The target is a tail fiber protein, or possibly one domain of it, from the Terrabacteria group. The binding site is a patch of strands bearing hydrophobic side chains, together with loops and polar groups that offer hydrogen bonds.

Target sequence: MSTTTPKLGLLKPEHMDETYQTILDLATNFQKLDDNAISKLQTSPVTGLHNRGDYIQNNTPSIGDYWGWVCTRAGRAAPKWTGLTSFTLGQFMIPTVDNGHVYECVQSGYSVVLEPTYPVTSGTEFQDIKGATTWQPSKAYKQQDVVFPTTDNGRFYVCVVAGDSANFEPTWATSNGITTNDGTVVWSSFRIAKWKEAGTSAIYRPFGKIE

The starting design was a helical minibinder of 71 residues: NHHSPGDEEESRRLAAFLRSGLEAAQNDGDDKAFREALAELSQFMQENGEDDDSENSQVFTELVAAFLRSR

Predicted complex (target, then binder):
């Protein structure tokens, strides 16, 4: 490489460069451009690793808003937890209220109706089952009530049709969405998603209020 | 466990038809129609041996999840 651009030091290809070396130089250039890009968004990032000082410019600034947001905590960005949402192995998520942590899905499945209580100890695993209770016979259940079987089968069941449960535990459906009749209650089956604490989440703070 | 293109396309069309009925009942707020459509679609999925990773299962389950989120 014989010359570079003055600001970012991008490698300037030469006529006589070998194709392989040119591809390597282009990869280096693309990485430098990506490292120095200023994102213009209306929302916080939901993917990737971010460093303190990374900057997002507001693409629709108006009076009372902010010119942009700066990353004040390095870490991973991820979408916020949402209930009854499918997650697959390796997906990341953050709590709806910041706790400084990101969580990785370690068992594909669904989040439950209520947001979990998040462990903060490094690498702690937990199941997405907040508010679920063990099924009980002859009990009134309401829509969105969540139970799991008396014998763990890796699933939670959400009340779709309110009613009174039967006097005997039903034979539970074992595929997502499939219903189980239980007295006058109808349950729908969901595989339990499992999470693992996976390090620091990125946080952005606003700056440059537009008066 | 093999699915020919024709069999999968036919299964997809039937699932889409049943899903349309479920969605319409939800949009109308007709709980009785929703229960009936849900039972029918659930039976179809169970009889076809769909696992959690199949396209039909994922679409069906998302309809149920969306309904529950809206309640």
């Amino acid at each position: 490489m014989s010359t570079t651009t003055p600001k970012l030091g991008l490698l300037k290809p030469e006529h006589m460069d070998e194709t392989y070396q040119t591809i390597l130089d282009l990869a280096t250039n693309f990485q430098k451009l990506d490292d120095n890009a200023i994102s213009k968004l209306q929302t916080s990032p939901v993917t990737g690793l971010h460093n303190r000082g990374d900057y997002i410019q507001n693409n629709t600034p108006s009076i009372g808003d902010y010119w942009g947001w700066v990353c004040t905590r390095a870490g991973r960005a991820a979408p916020k937890w949402t209930g009854l949402t499918s997650f697959t192995l390796g997906q990341f998520m953050i709590p709806t209220v910041d706790n400084g942590h990101v969580y990785e899905c370690v068992q594909s499945g669904y989040s439950v109706v209520l947001e979990p209580t998040y462990p903060v100890t490094s690498g702690t695993e937990f199941q997405d089952i907040k508010g679920a209770t063990t099924w009980q016979p002859s009990k009134a259940y309401k829509q969105q009530d969540v139970v799991f079987p008396t014998t763990d089968n890796g699933r939670f069941y959400v009340c779709v049709v309110a009613g009174d449960s039967a006097n005997f535990e039903p034979t539970w459906a074992t595929s997502n969405g499939i219903t189980t009749n239980d007295g006058t209650v109808v349950w729908s089956s969901f595989r339990i998603a499992k999470w693992k604490e996976a390090g620091t989440s990125a946080i952005y703070r606003p700056f440059g209020k537009i008066e | 466990n093999h699915h020919s293109p024709g069999d999968e396309e036919e299964s997809r069309r039937l699932a889409a038809f049943l899903r349309s009925g479920l969605e319409a009942a939800q949009n109308d707020g007709d709980d009785k129609a929703f229960r009936e459509a849900l039972a029918e679609l659930s039976q179809f999925m169970q009889e076809n041996g769909e696992d959690d990773d199949s396209e039909n299962s994922q679409v069906f389950t998302e309809l149920v999840a969306a309904f529950l989120r809206s309640r």

All structures and binding outcomes here were computed, and none was measured in an experiment.

Initially, the binder's second helix lay against the target's Val160, Val161, Ile178 and Thr179, the following loop reached Arg155 and Asn176, and the third helix covered Leu84, Tyr110 and Phe190. Throughout, residues numbered up to 71 are the binder's, and higher numbers are the target's. Each step mutated the template, meaning the best design so far.

## Step 1: T61L/L68M

The computed result for T61L/L68M was weaker binding. In the third helix, Leu61 lost threonine's hydrogen bond to the Asn176 backbone and its contact with Gly177, while Met68 no longer rested on Phe190. Either mutation could have been responsible.

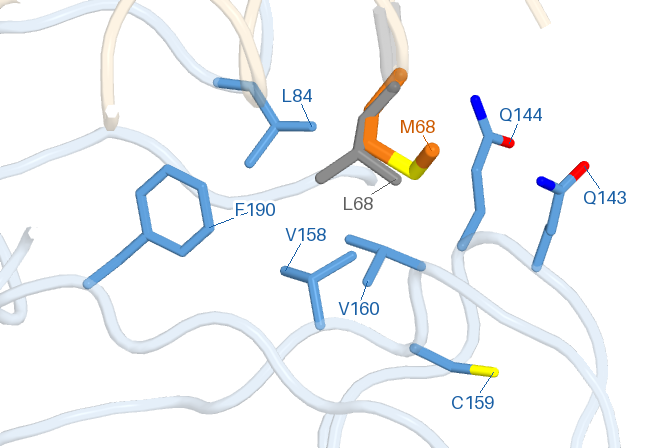
L68M near target Leu84, Val158 and Phe190, with the old side chain in gray, the new one in orange and target residues in blue. In every panel, a dashed line is a polar contact in that particular model; a bond that most other predictions lack is treated as absent in the text.

## Step 2: T61N/E62W/A65I

The binder with T61N/E62W/A65I was predicted to fall far short of the template, and could not be placed reliably on the target. Glu62 and Ala65 had only grazed the surface, but larger replacements may have crowded the area around Tyr110.

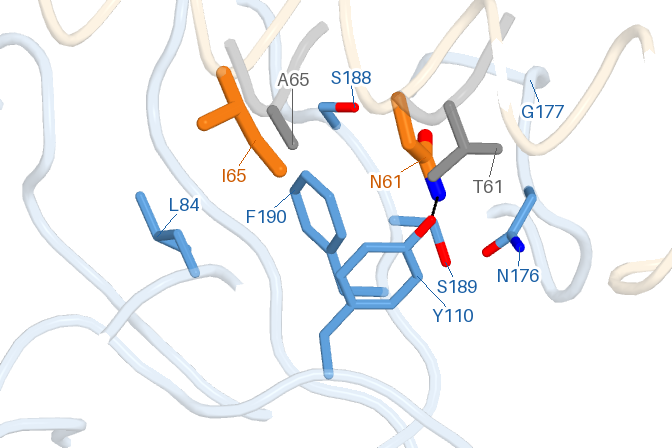
T61N and A65I beside target Leu84, Tyr110, Asn176 and Phe190.

## Step 3: R69K

The R69K variant was expected to bind less strongly. Near the end of the third helix, lysine kept arginine's contacts with Leu84 and added hydrogen bonds to Thr85 and the Gly83 backbone. These contacts did not explain the loss.

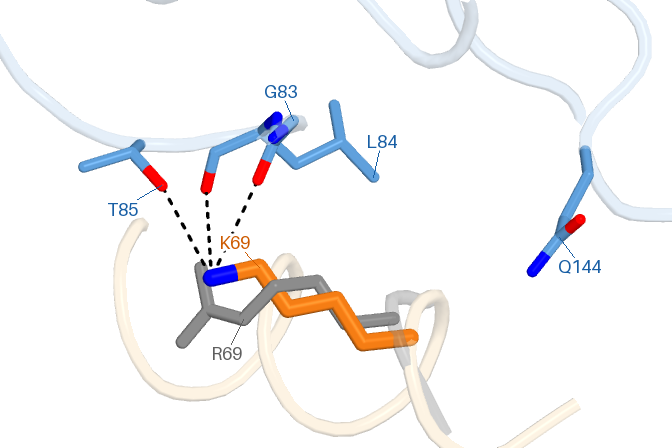
R69K with target Gly83, Leu84 and Thr85.

## Step 4: F60A

With F60A introduced, predicted affinity rose, and this became the template. Phe60 had leaned from the third helix onto Gly177 and Ile178, whereas alanine just brushed Gly177. Some packing elsewhere disappeared, but Glu50 gained a hydrogen bond to Ser175, as did Asp52 and Ser57 to Asn176. Removing the ring may have let the binder settle against this target loop.

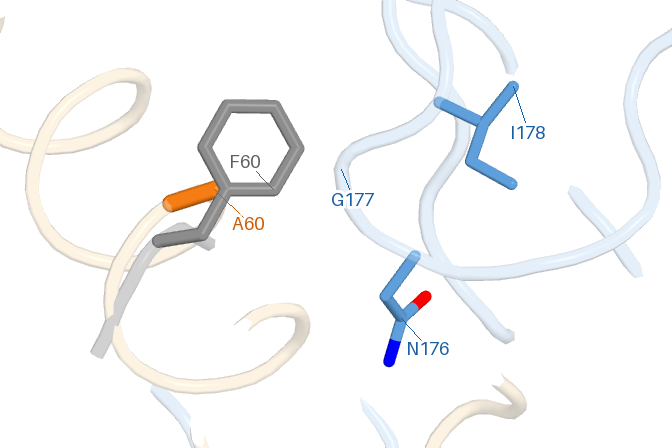
F60A facing target Asn176, Gly177 and Ile178.

## Step 5: L38D/F67L/R71K

My read on L38D/F67L/R71K was a large loss in predicted affinity. No dependable complex emerged. Leu38 had touched Thr179, Phe67 had covered Val160, and Arg71 had met Gln143. Burying a charge at position 38 could be costly, although its effect was not isolated.

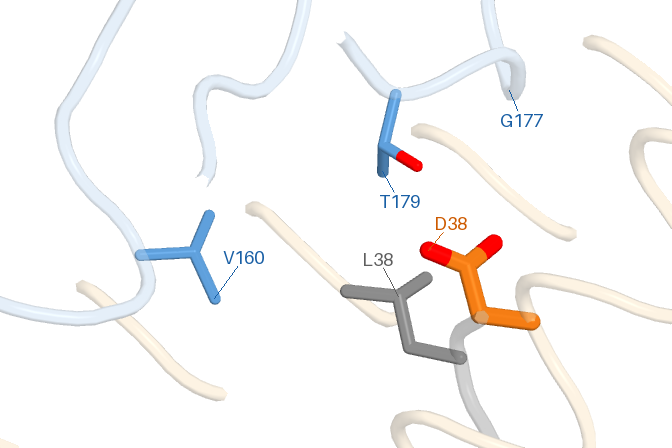
L38D near target Val160, Gly177 and Thr179.

## Step 6: D52N/A60M/E62K

As modelled, the D52N/A60M/E62K mutant looked like a setback. Neutral Asn52 kept the loop's hydrogen bonds to Asn176 but lost the salt bridges to Arg155 and Arg191. Met60 put bulk back against Gly177, and Lys62 gave up glutamate's hydrogen bond to Tyr110. All three were plausible costs.

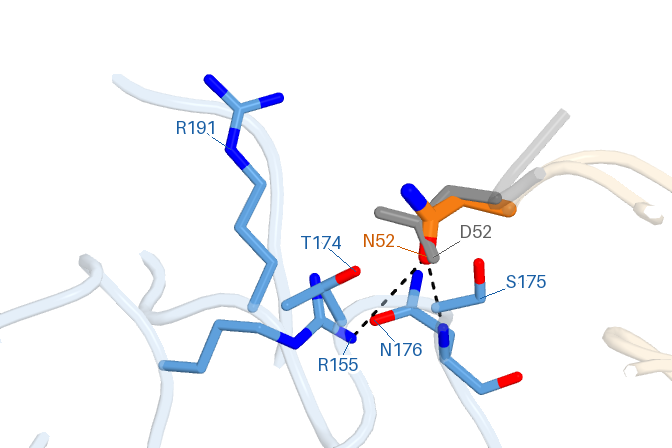
D52N with target Arg155, Asn176 and Arg191.

## Step 7: D28G/M45N/S57A

For D28G/M45N/S57A, computed binding weakened. Asn45 still touched Ile178 and added a hydrogen bond to the Gly177 backbone, but offered a less hydrophobic surface than methionine. Ala57 lacked the hydroxyl that had bonded to the Asn176 backbone. Position 28 made no lasting target contact, though glycine may have loosened the first helix.

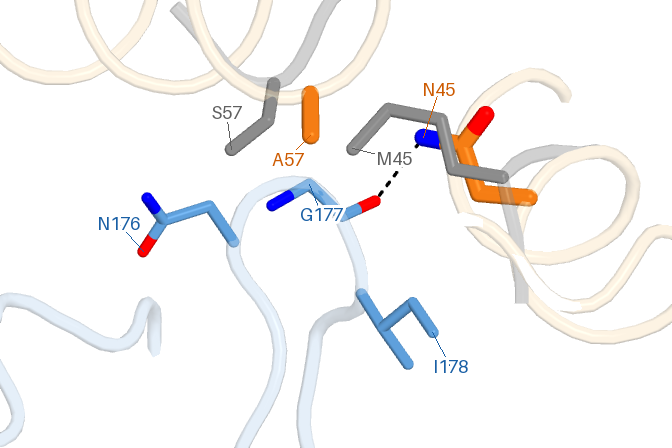
M45N and S57A beside target Asn176, Gly177 and Ile178.

## Step 8: T61F/A65V/L68Y

The binder with T61F/A65V/L68Y badly underperformed the template in the prediction, leaving its position uncertain. All three mutations enlarged the third helix's binding face, where Thr61 had met Tyr110 and Phe190, and Ala65 and Leu68 had met Leu84. There was probably too little room.

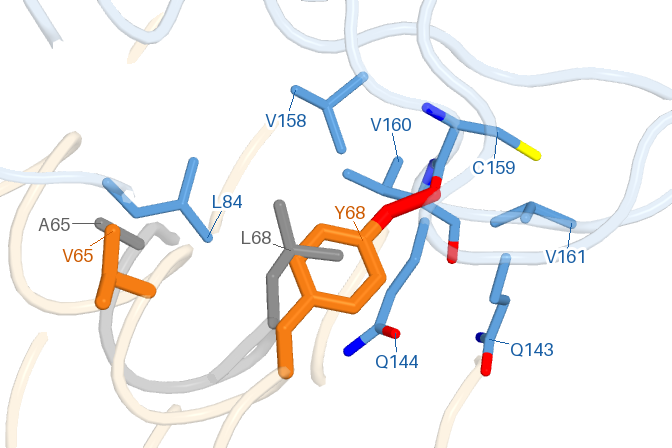
L68Y and A65V near target Leu84, Gln144 and Val158.

## Step 9: R35L/T61A

The R35L/T61A variant was predicted to bind much more strongly and became the template. Leu35 kept the second helix's contact with Val161, giving that hydrophobic residue an uncharged partner. Ala61 lost a hydrogen bond to the Gly177 backbone but still nestled against Tyr110, Asn176 and Phe190. Ala60 now pressed on Gly177 and Val64 on Phe190, suggesting a closer fit, though neither mutation could be credited alone.

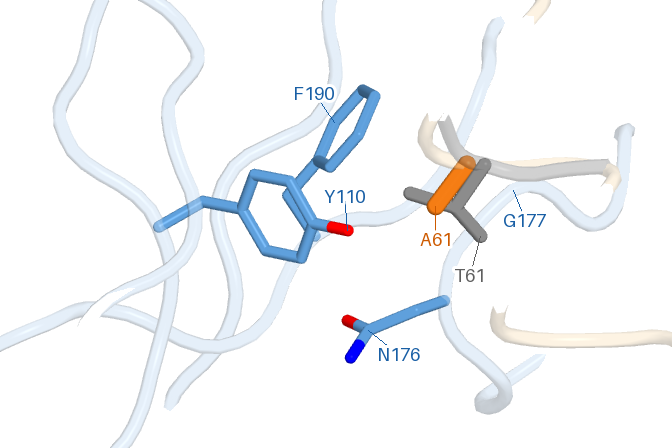
T61A among target Tyr110, Asn176, Gly177 and Phe190.

## Step 10: R69K

With R69K introduced into this template, modelled affinity held roughly steady. Lysine exchanged arginine's hydrogen bond to the Leu84 backbone for bonds to Gly83 and Thr85, plus packing against Leu84. The trade appeared even this time, and Arg69 stayed.

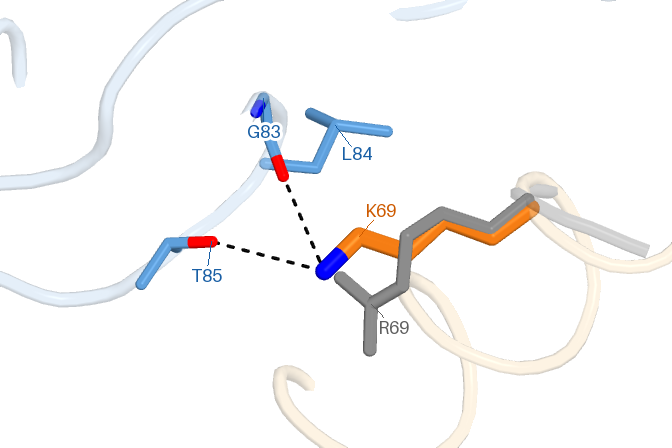
R69K beside target Gly83, Leu84 and Thr85.

## Step 11: Q46G

I read Q46G as making no real difference to predicted affinity. Glutamine and glycine both merely skimmed Ile178, suggesting that this second-helix side chain contributed little. The template kept Gln46.

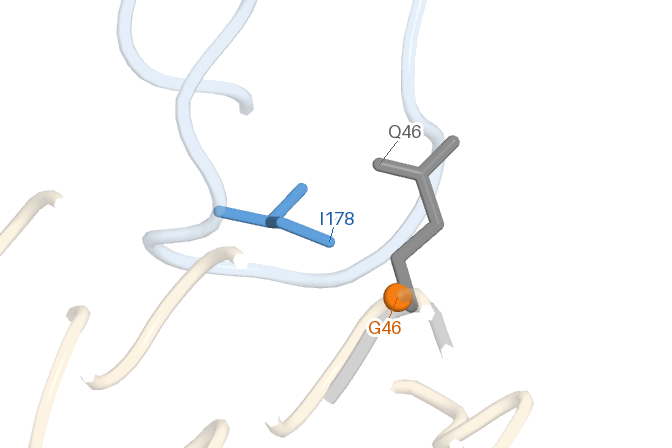
Q46G next to target Ile178.

## Step 12: L35G/Q46E/D52V

Honestly, the L35G/Q46E/D52V mutant looked like a major setback in the model. Gly35 nearly lost touch with Val161, and Val52 could form neither the Arg155 salt bridge nor the Asn176 hydrogen bonds. Glu46 remained peripheral, so the other two mutations seemed the likelier causes.

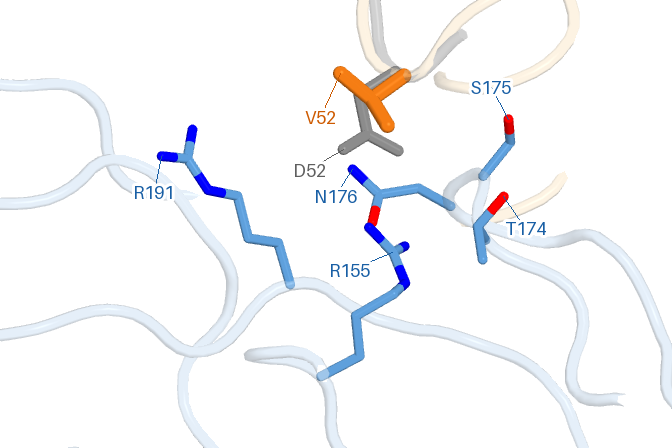
D52V with target Arg155, Ser175 and Asn176.

## Step 13: S42D/A61E

The calculation for S42D/A61E gave far weaker binding. Glu61 formed salt bridges to Arg155 and Arg191 but abandoned Asn176 and Phe190. Asp42, in the second helix, bonded to the backbone of Ile178 instead of Thr179, and Asp52 lost its hold on Asn176. The new charge pairs apparently could not repay the disrupted fit.

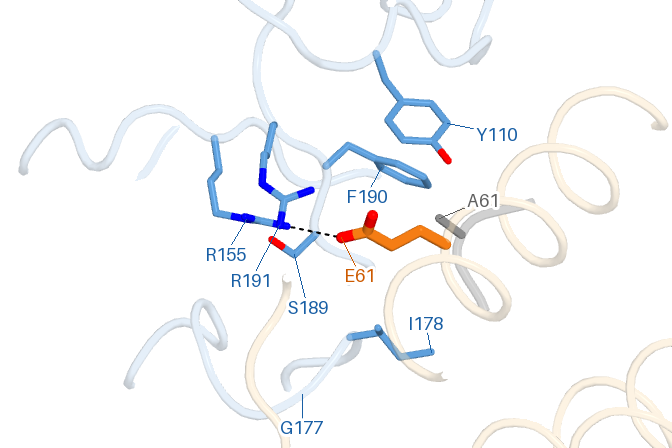
A61E among target Tyr110, Arg155, Phe190 and Arg191.

## Step 14: F17R/E50D/R71Q

The binder with F17R/E50D/R71Q was predicted to outbind the template, and replaced it. Before and after, position 17 in the first helix had no lasting target contact, loop position 50 grazed Ser175, and terminal position 71 rested on Gln143. Leu68 gained packing against Gln144, but the contacts otherwise offered little explanation.

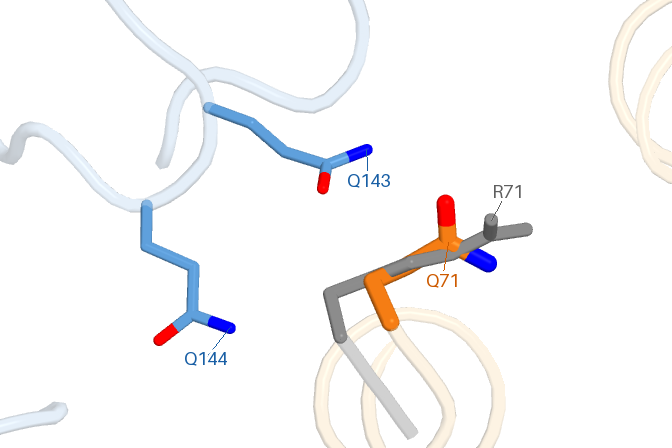
R71Q beside target Gln143 and Gln144.

## Step 15: M45Y

The M45Y variant was expected to bind far less strongly. Tyrosine still reached Ile178, but Ser42 lost its packing there, and Asp52 lost packing and a hydrogen bond with Asn176. The rigid ring may have displaced neighbors that flexible methionine accommodated.

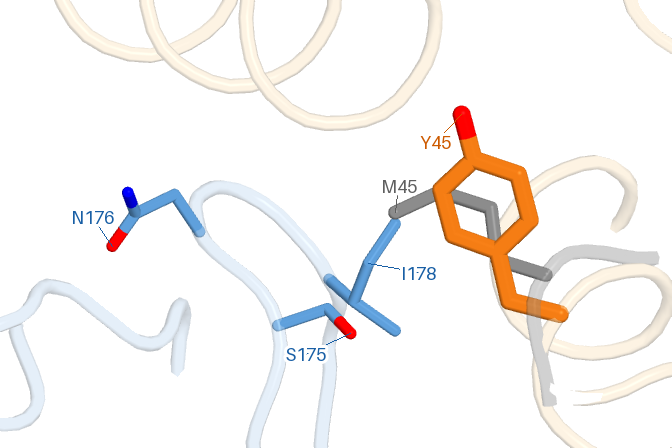
M45Y near target Ser175, Asn176 and Ile178.

## Step 16: V64I

With V64I in the third helix, predicted affinity fell. Isoleucine kept valine's contact with Phe190 and also reached Gly177 and Ser188, while Ser42 stopped packing against Thr179. The extra carbon may have nudged the second helix out of place.

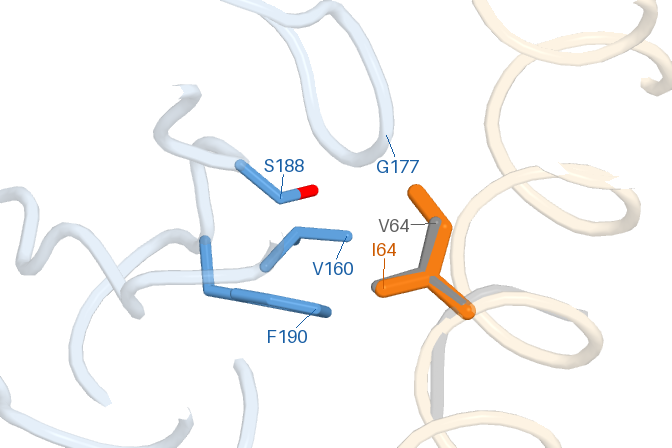
V64I facing target Gly177, Ser188 and Phe190.

## Step 17: S57D/L68I

My reading of S57D/L68I was a steep drop in computed affinity. Asp57 lost serine's hydrogen bond to the Asn176 backbone, and Asp52 lost both its own bond there and its Arg155 salt bridge, perhaps because the two acids repelled each other. Ile68 traded Gln143 for Val160 and Phe190, and may also have contributed.

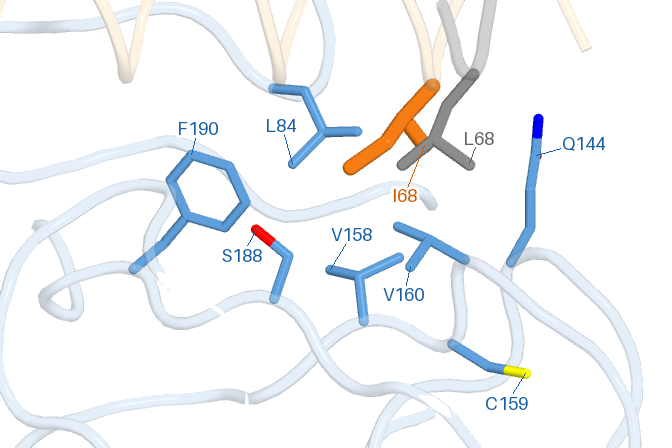
L68I among target Leu84, Gln144, Val158, Val160 and Phe190.

## What the target wants

The best design came from step 14, carried F17R/R35L/E50D/F60A/T61A/R71Q, and was predicted to bind far better than the start, with a confidently modelled interface.

Final sequence: NHHSPGDEEESRRLAARLRSGLEAAQNDGDDKAFLEALAELSQFMQENGDDDDSENSQVAAELVAAFLRSQ

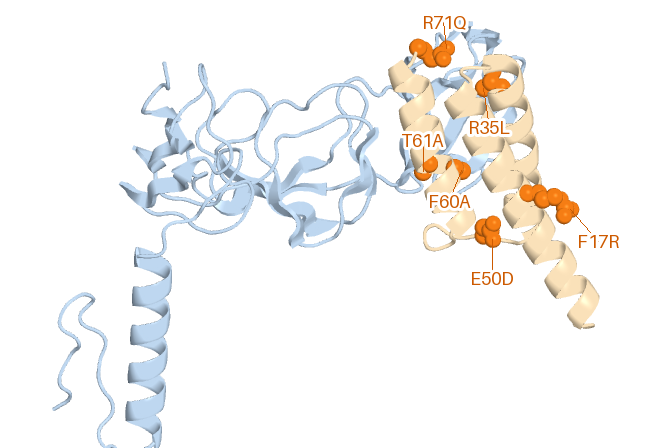
The final complex, with the target in pale blue, the binder in pale orange and side chains that differ from the start as orange spheres.

On the second helix, the predictions favored hydrophobic Leu35, Leu38 and Met45 against the target's Val161, Thr179 and Ile178, respectively, with small Ser42 hydrogen bonding to Thr179. They also favored a polar anchor: acidic Asp52 paired with Arg155, and both Asp52 and Ser57 bonded to Asn176.

Along the third helix, the preferred side chains started small, with alanine at 60, 61 and 65 and valine at 64 lying over Gly177, Tyr110, Phe190 and Leu84. Larger ones followed, with Phe67 on Val160, Leu68 between Leu84 and Val158, and Arg69 bonded to the Leu84 backbone.

The predictions argued against extra bulk at 60 or 64 and tyrosine at 45, each tested alone. Less directly, combined mutations warned against large residues at 61, acids at 38, 42 or 57, and removing the charge at 52. Additional contacts often failed to help, and a close fit that preserved the polar anchor appeared to matter more.